Engineer: The target is a type II toxin-antitoxin system RelE family toxin from Enterobacteriaceae, possibly just one domain of it: MTYTVKFRDDALKEWLRLDKTIQQQFAKKLKKCSENPHIASAKLRGLKDCYKIKLRASGFRLVYQVIDDGNDSNLLIVFYVQIMPD

The starting antibody Fv, numbered sequentially along its heavy (H:) and light (L:) chains, is: VH: QVQLQESGPGLVAPSQSLSITCTVSGFSIDDAFMNWVRQPPGKGLEWLGMILGDVIIFYNSALKSRLSISKDNSKSQVFLKMNSLHTDDTARYYCARERHNGLAYWGQGTTLTVSS VL: DIVLTQSPASLSASVGETVTITCRASGNVYNLLAWYQQKQGKSPQLLVYYASKLADGVPSRFSGSGSGTQYSLKINSLQPDDFGSYYCQHSMSIPPTFGGGTKLEIK

Analyst: Nothing here is measured; every structure and every effect on binding is a model's prediction.

Engineer: In the first round, does L:M92I strengthen binding to the target?

Analyst: No, predicted binding gets much weaker, so the starting design stays. L:M92, in CDR-L3, only grazes target L16. With isoleucine, the complex has no reliable modelled arrangement, so there are no new contacts to read. Losing so light a touch doesn't explain so large a drop.

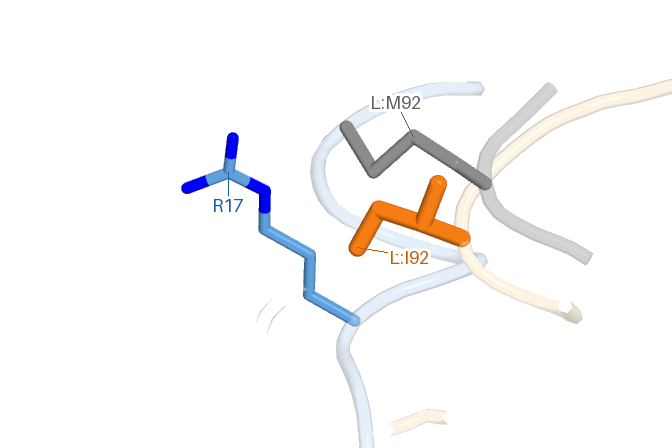
L:M92I near target R17, with the old side chain in gray, the new one in orange and the target in blue. The close-ups each come from a single predicted structure, whose polar contacts are dashed; a bond that most other predictions lack is treated as absent in the text.

Engineer: Does H:V55R raise, lower or preserve binding?

Analyst: It lowers predicted binding sharply and is dropped. H:V55, in CDR-H2, nestles against target V5, L30 and K31, where a strand meets a helix. The arginine variant can't be placed on the target with confidence. I'd infer that a long, charged side chain suits this largely greasy spot poorly, especially beside a lysine.

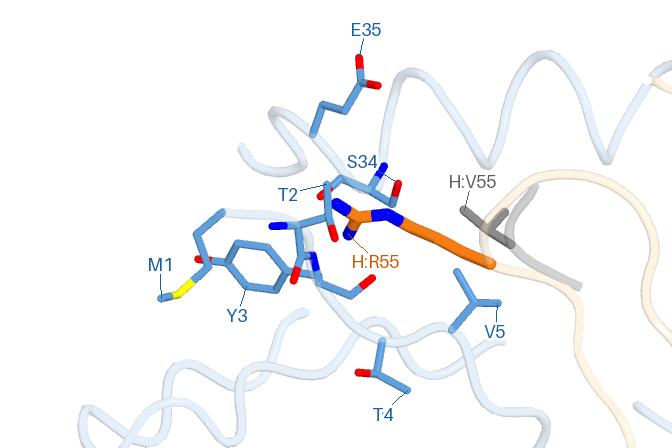
H:V55R laid onto the earlier design's pose, with target M1, T2, Y3, T4, V5, S34 and E35.

Engineer: Is the L:L32Y variant an upgrade or a downgrade?

Analyst: A predicted upgrade, and it becomes the best design so far. In CDR-L1, the leucine brushes target L16, while the tyrosine brushes target R17 instead. Elsewhere, H:N101 gains a hydrogen bond to target K20. An aromatic ring is a good partner for arginine, but this contact is faint, so the benefit may be partly indirect.

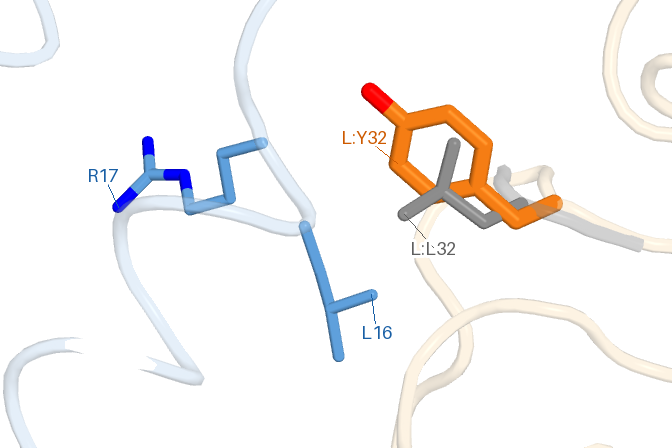
L:L32Y with target L16 and R17.

Engineer: What does L:S93A do to how well the binder recognises the target?

Analyst: Predicted recognition improves, and the alanine is carried forward with L:Y32. The change removes a hydroxyl in CDR-L3, yet both side chains sit at the very edge of target L16. The contacts don't account for the gain.

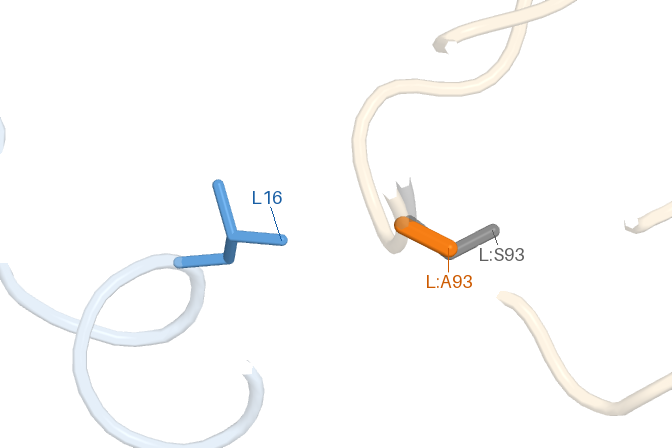
L:S93A with target L16.

Engineer: Does L:Y30E/M92I leave the target bound more firmly than the best design so far does?

Analyst: Yes, more firmly in the model, and both changes are kept. L:Y30, in CDR-L1, has no lasting contact with the target, whereas the glutamate forms a salt bridge with target R17. L:M92 by now rests against that same arginine, and the isoleucine does too.

The charge pairing is an appealing explanation, but the changes come together, so neither can claim the credit. L:M92I alone fares very badly in the starting design, so its effect seems to depend on the residues around it.

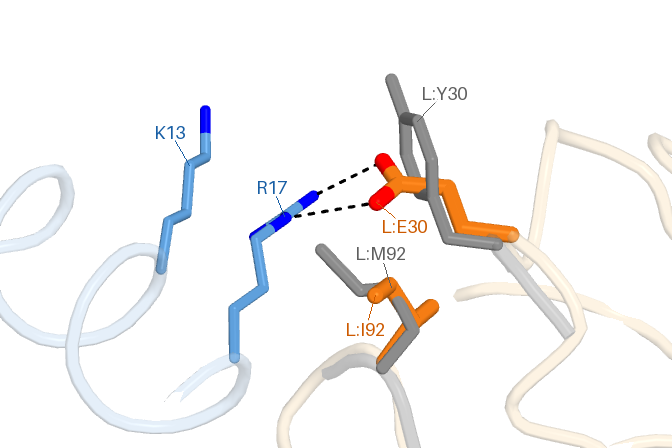
L:Y30E/M92I with target K13 and R17.

Engineer: Is the L:I94V variant going to bind the target worse?

Analyst: No, it is predicted to bind about equally, and the isoleucine stays. L:I94, in CDR-L3, lies across target L12 and L16 on a helix. Valine, one carbon smaller, keeps only L12. Apparently a branched hydrophobic residue can give up that reach at little cost.

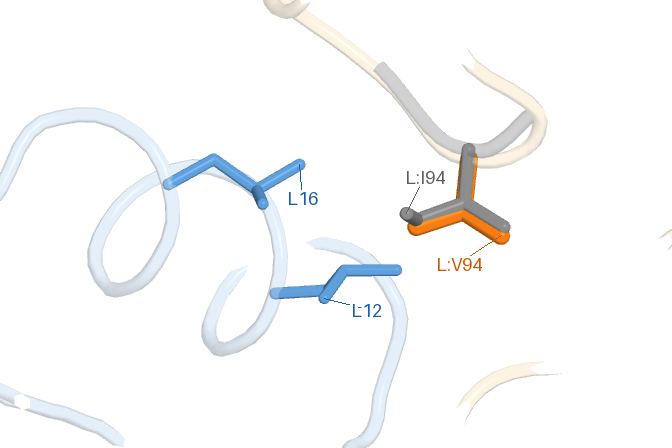
L:I94V with target L12 and L16.

Engineer: Does L:A93G strengthen binding?

Analyst: No, computed binding stays about the same, so alanine remains. Glycine skims target L16 just as alanine does, which suggests that the methyl group contributes little of its own.

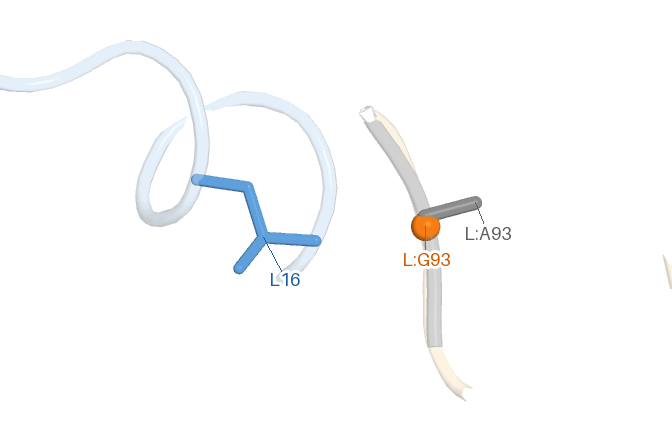
L:A93G with target L16.

Engineer: Is binding raised, lowered or preserved by H:F58S?

Analyst: Lowered, by prediction, and the change is set aside. H:F58, in CDR-H2, presses into a hydrophobic cluster formed by target F7 on the strand and L12 and W15 on the helix. Serine holds no consistent contact with the target. A small polar side chain presumably leaves exposed the surface that the ring covers.

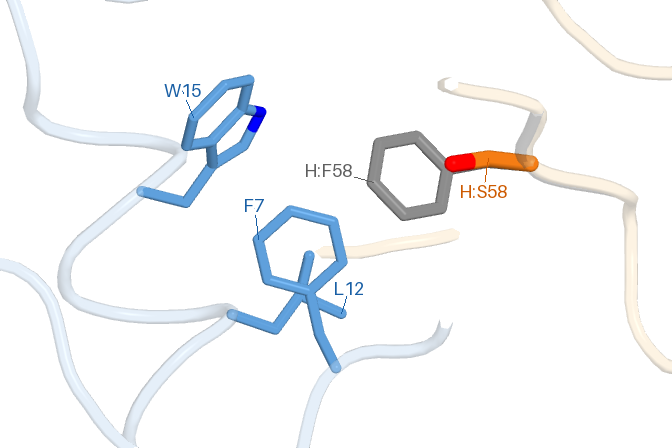
H:F58S with target F7, L12 and W15.

Engineer: For binding, is H:F33V an upgrade or a downgrade?

Analyst: A large downgrade in the predictions, so phenylalanine stays. H:F33, in CDR-H1, spreads over target K20, Q23 and Q24, while valine only just reaches K20. H:L52 picks up contact with target Q24 and H:E98 settles against target K20, but these evidently don't compensate. Lysine and glutamine have polar tips on carbon-rich stems, and a broad ring probably covers those stems far better than valine can.

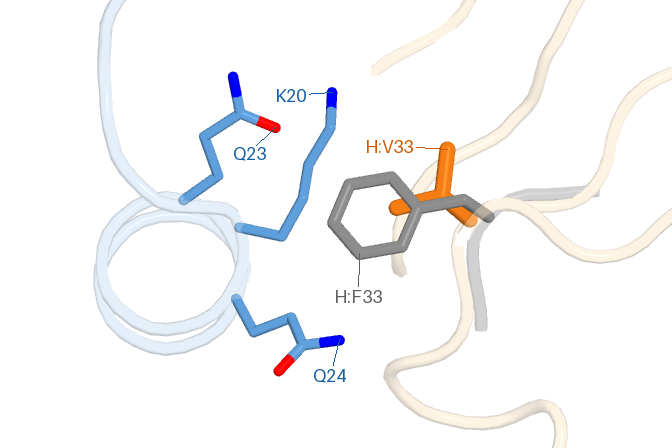
H:F33V with target K20, Q23 and Q24.

Engineer: How does H:N101Q affect recognition of the target?

Analyst: Modelled recognition looks essentially the same, and the asparagine is retained. H:N101, in CDR-H3, leans on target K20, and the longer glutamine meets it only lightly. Both are neutral amides, and the exact fit here seems to matter little.

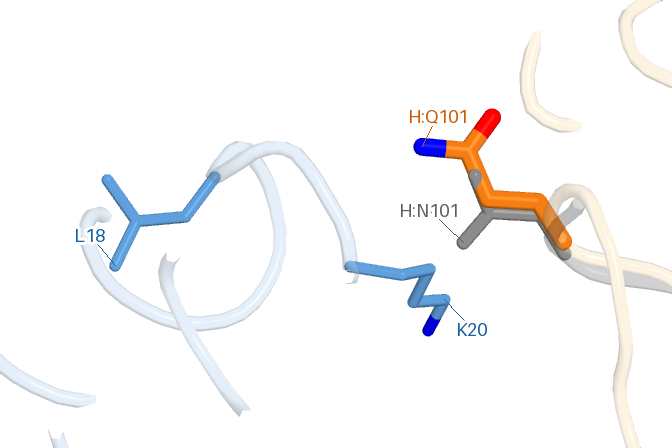
H:N101Q with target L18 and K20.

Engineer: Does H:F58K/N101R hold the target more firmly than the best design so far?

Analyst: No, it is expected to hold less firmly, and neither change is kept. Lysine at H:58 still meets target F7 but loses the ring's contacts with L12 and W15. Arginine at H:101 hydrogen-bonds to the backbone of target L16 and L18 and, like the asparagine, lies along target K20, though now positive charge faces positive charge.

Either the thinner hydrophobic cover or the repulsion could be responsible. The first would agree with the serine result at H:58, but this round can't separate them.

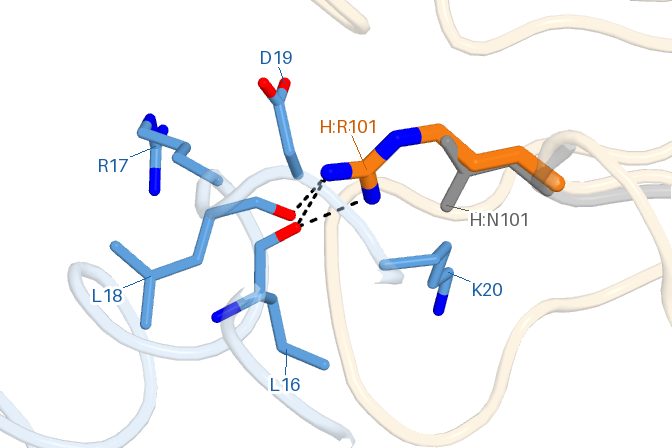
H:N101R with target L16, R17, L18, D19 and K20.

Engineer: Is H:R99L going to bind the target worse?

Analyst: No, about equally in the model, so the best design so far stands. Although this position is in CDR-H3, neither arginine nor leucine keeps in contact with the target. That is probably why trading a charge for a hydrophobic group makes so little difference.

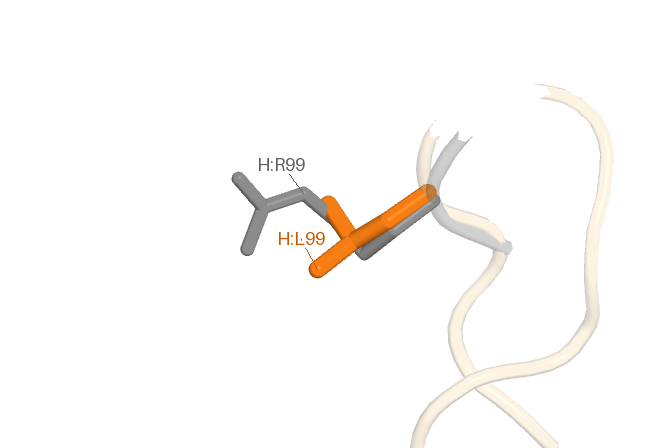
H:R99L, with no target residue close enough to be drawn.

Engineer: Does L:A93W strengthen the binding?

Analyst: No, predicted binding gets weaker, and tryptophan is not taken forward. Where alanine just brushes target L16, the big ring lies against target D9, L12, K13 and L16. Meanwhile, the neighbouring L:I94 loses its hold on target L12. The likely reading is that the added bulk disturbs an existing fit, so touching more of the target brings no net benefit.

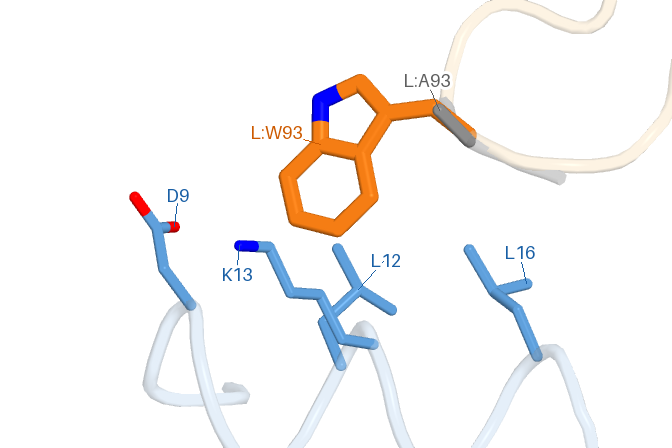
L:A93W with target D9, L12, K13 and L16.

Engineer: Does L:A93S raise, lower or preserve binding?

Analyst: It preserves predicted binding, and alanine stays in place. The restored serine has the same glancing contact with target L16. Alanine's earlier advantage over serine doesn't show in this background, so it may depend on context or be less solid than it looks. With glycine also tolerated and tryptophan unfavourable, small size seems to be the main requirement.

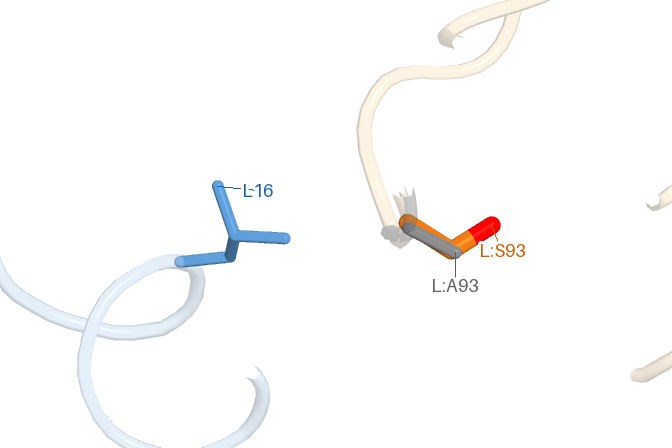
L:A93S with target L16.

Engineer: Is the H:L52Q/V55D variant an upgrade or a downgrade?

Analyst: A steep predicted downgrade, and both changes are discarded. In CDR-H2, H:L52 sits against target Q23 and A27, whereas glutamine hydrogen-bonds to target W15. Aspartate at H:55 gives up the valine's contacts with target V5, L30 and K31, and instead lies against target S34 and hydrogen-bonds to it. H:I56 gains contact with target V5, while H:F58 loses target W15.

The new hydrogen bonds apparently don't repay the lost hydrophobic packing. I can't divide the cost between the changes, though both charged replacements at H:55 occur in designs that fare very poorly.

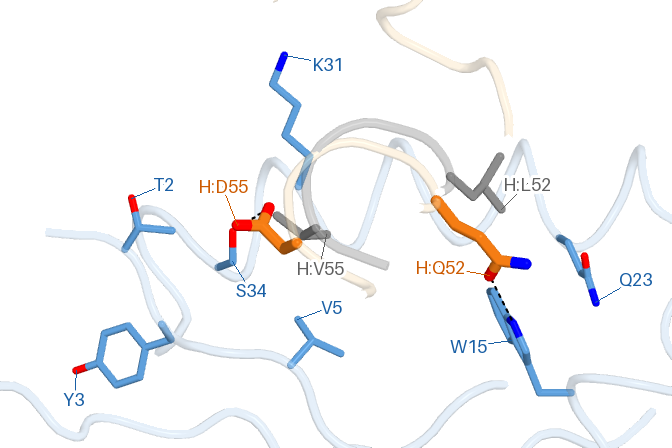
H:L52Q/V55D with target T2, Y3, V5, W15, Q23, K31 and S34.

Engineer: What is the effect of H:F33R/L:I94E on recognition?

Analyst: Predicted recognition suffers badly, so neither is adopted. Arginine at H:33 hydrogen-bonds to target Q23 and still lies against target K20, but it brings a like charge to that lysine and loses target Q24, which H:L52 picks up. Glutamate at L:94 keeps target L16 and loses L12. L:Y32 also comes away from target R17, and the framework residue H:K64 is no longer near the like charge of target K6.

Removing the ring could be costly, as the valine at H:33 suggests, and so could placing a carboxylate against leucine. Their separate shares are unknown.

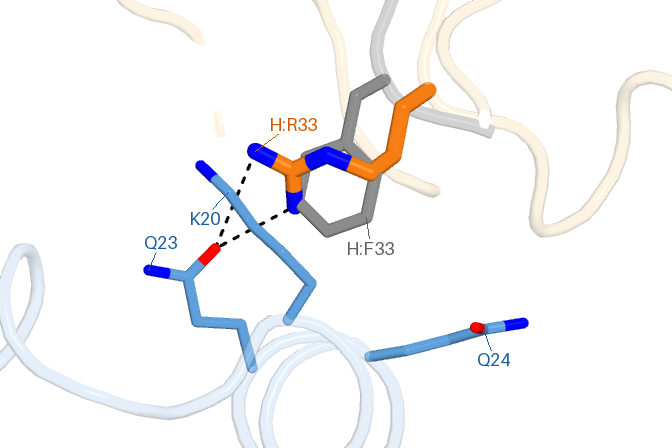
H:F33R with target K20, Q23 and Q24.

Engineer: Which design comes out best overall?

Analyst: The one from the fifth round, carrying L:Y30E/L32Y/M92I/S93A with the heavy chain unchanged. It is predicted to bind far better than the start, and its interface is modelled with confidence.

Its sequence is: VH: QVQLQESGPGLVAPSQSLSITCTVSGFSIDDAFMNWVRQPPGKGLEWLGMILGDVIIFYNSALKSRLSISKDNSKSQVFLKMNSLHTDDTARYYCARERHNGLAYWGQGTTLTVSS VL: DIVLTQSPASLSASVGETVTITCRASGNVENYLAWYQQKQGKSPQLLVYYASKLADGVPSRFSGSGSGTQYSLKINSLQPDDFGSYYCQHSIAIPPTFGGGTKLEIK

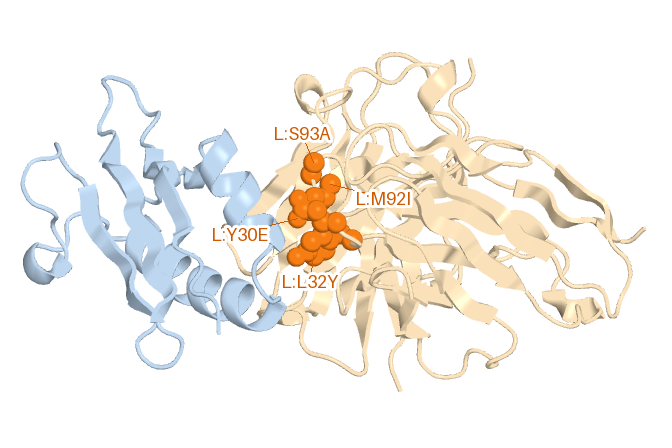
The whole final complex, with the target in pale blue, the binder in pale orange and the side chains that differ from the start as orange spheres.

Engineer: So what does this target want from a binder?

Analyst: The predictions favour hydrophobic cover, with acidic partners for the target's positive charges. They favour an aromatic ring at H:33 over target K20, Q23 and Q24, and another at H:58 against target F7, L12 and W15. Aliphatic side chains suit H:52 at target Q23 and A27, H:55 at target V5, L30 and K31, and L:94 at target L12. H:I56 adds cover over target F7, W15 and A27, though it is never varied.

Target R17 is best served here by the combination of a glutamate at L:30, a tyrosine at L:32 and an isoleucine at L:92. The modelled interface also keeps salt bridges from H:D54 to target K31 and from H:E98 to target K20, and a backbone hydrogen bond from H:D31 to target Q24, all untested by changes. L:93 does best small, H:101 accepts either amide, and H:99 tolerates leucine as well as arginine.

The predictions argue against shrinking either heavy-chain ring, adding bulk at L:93, or trading hydrophobic packing for charges and hydrogen bonds. Positive charge beside target K20 also looks risky, although it only appears alongside other changes.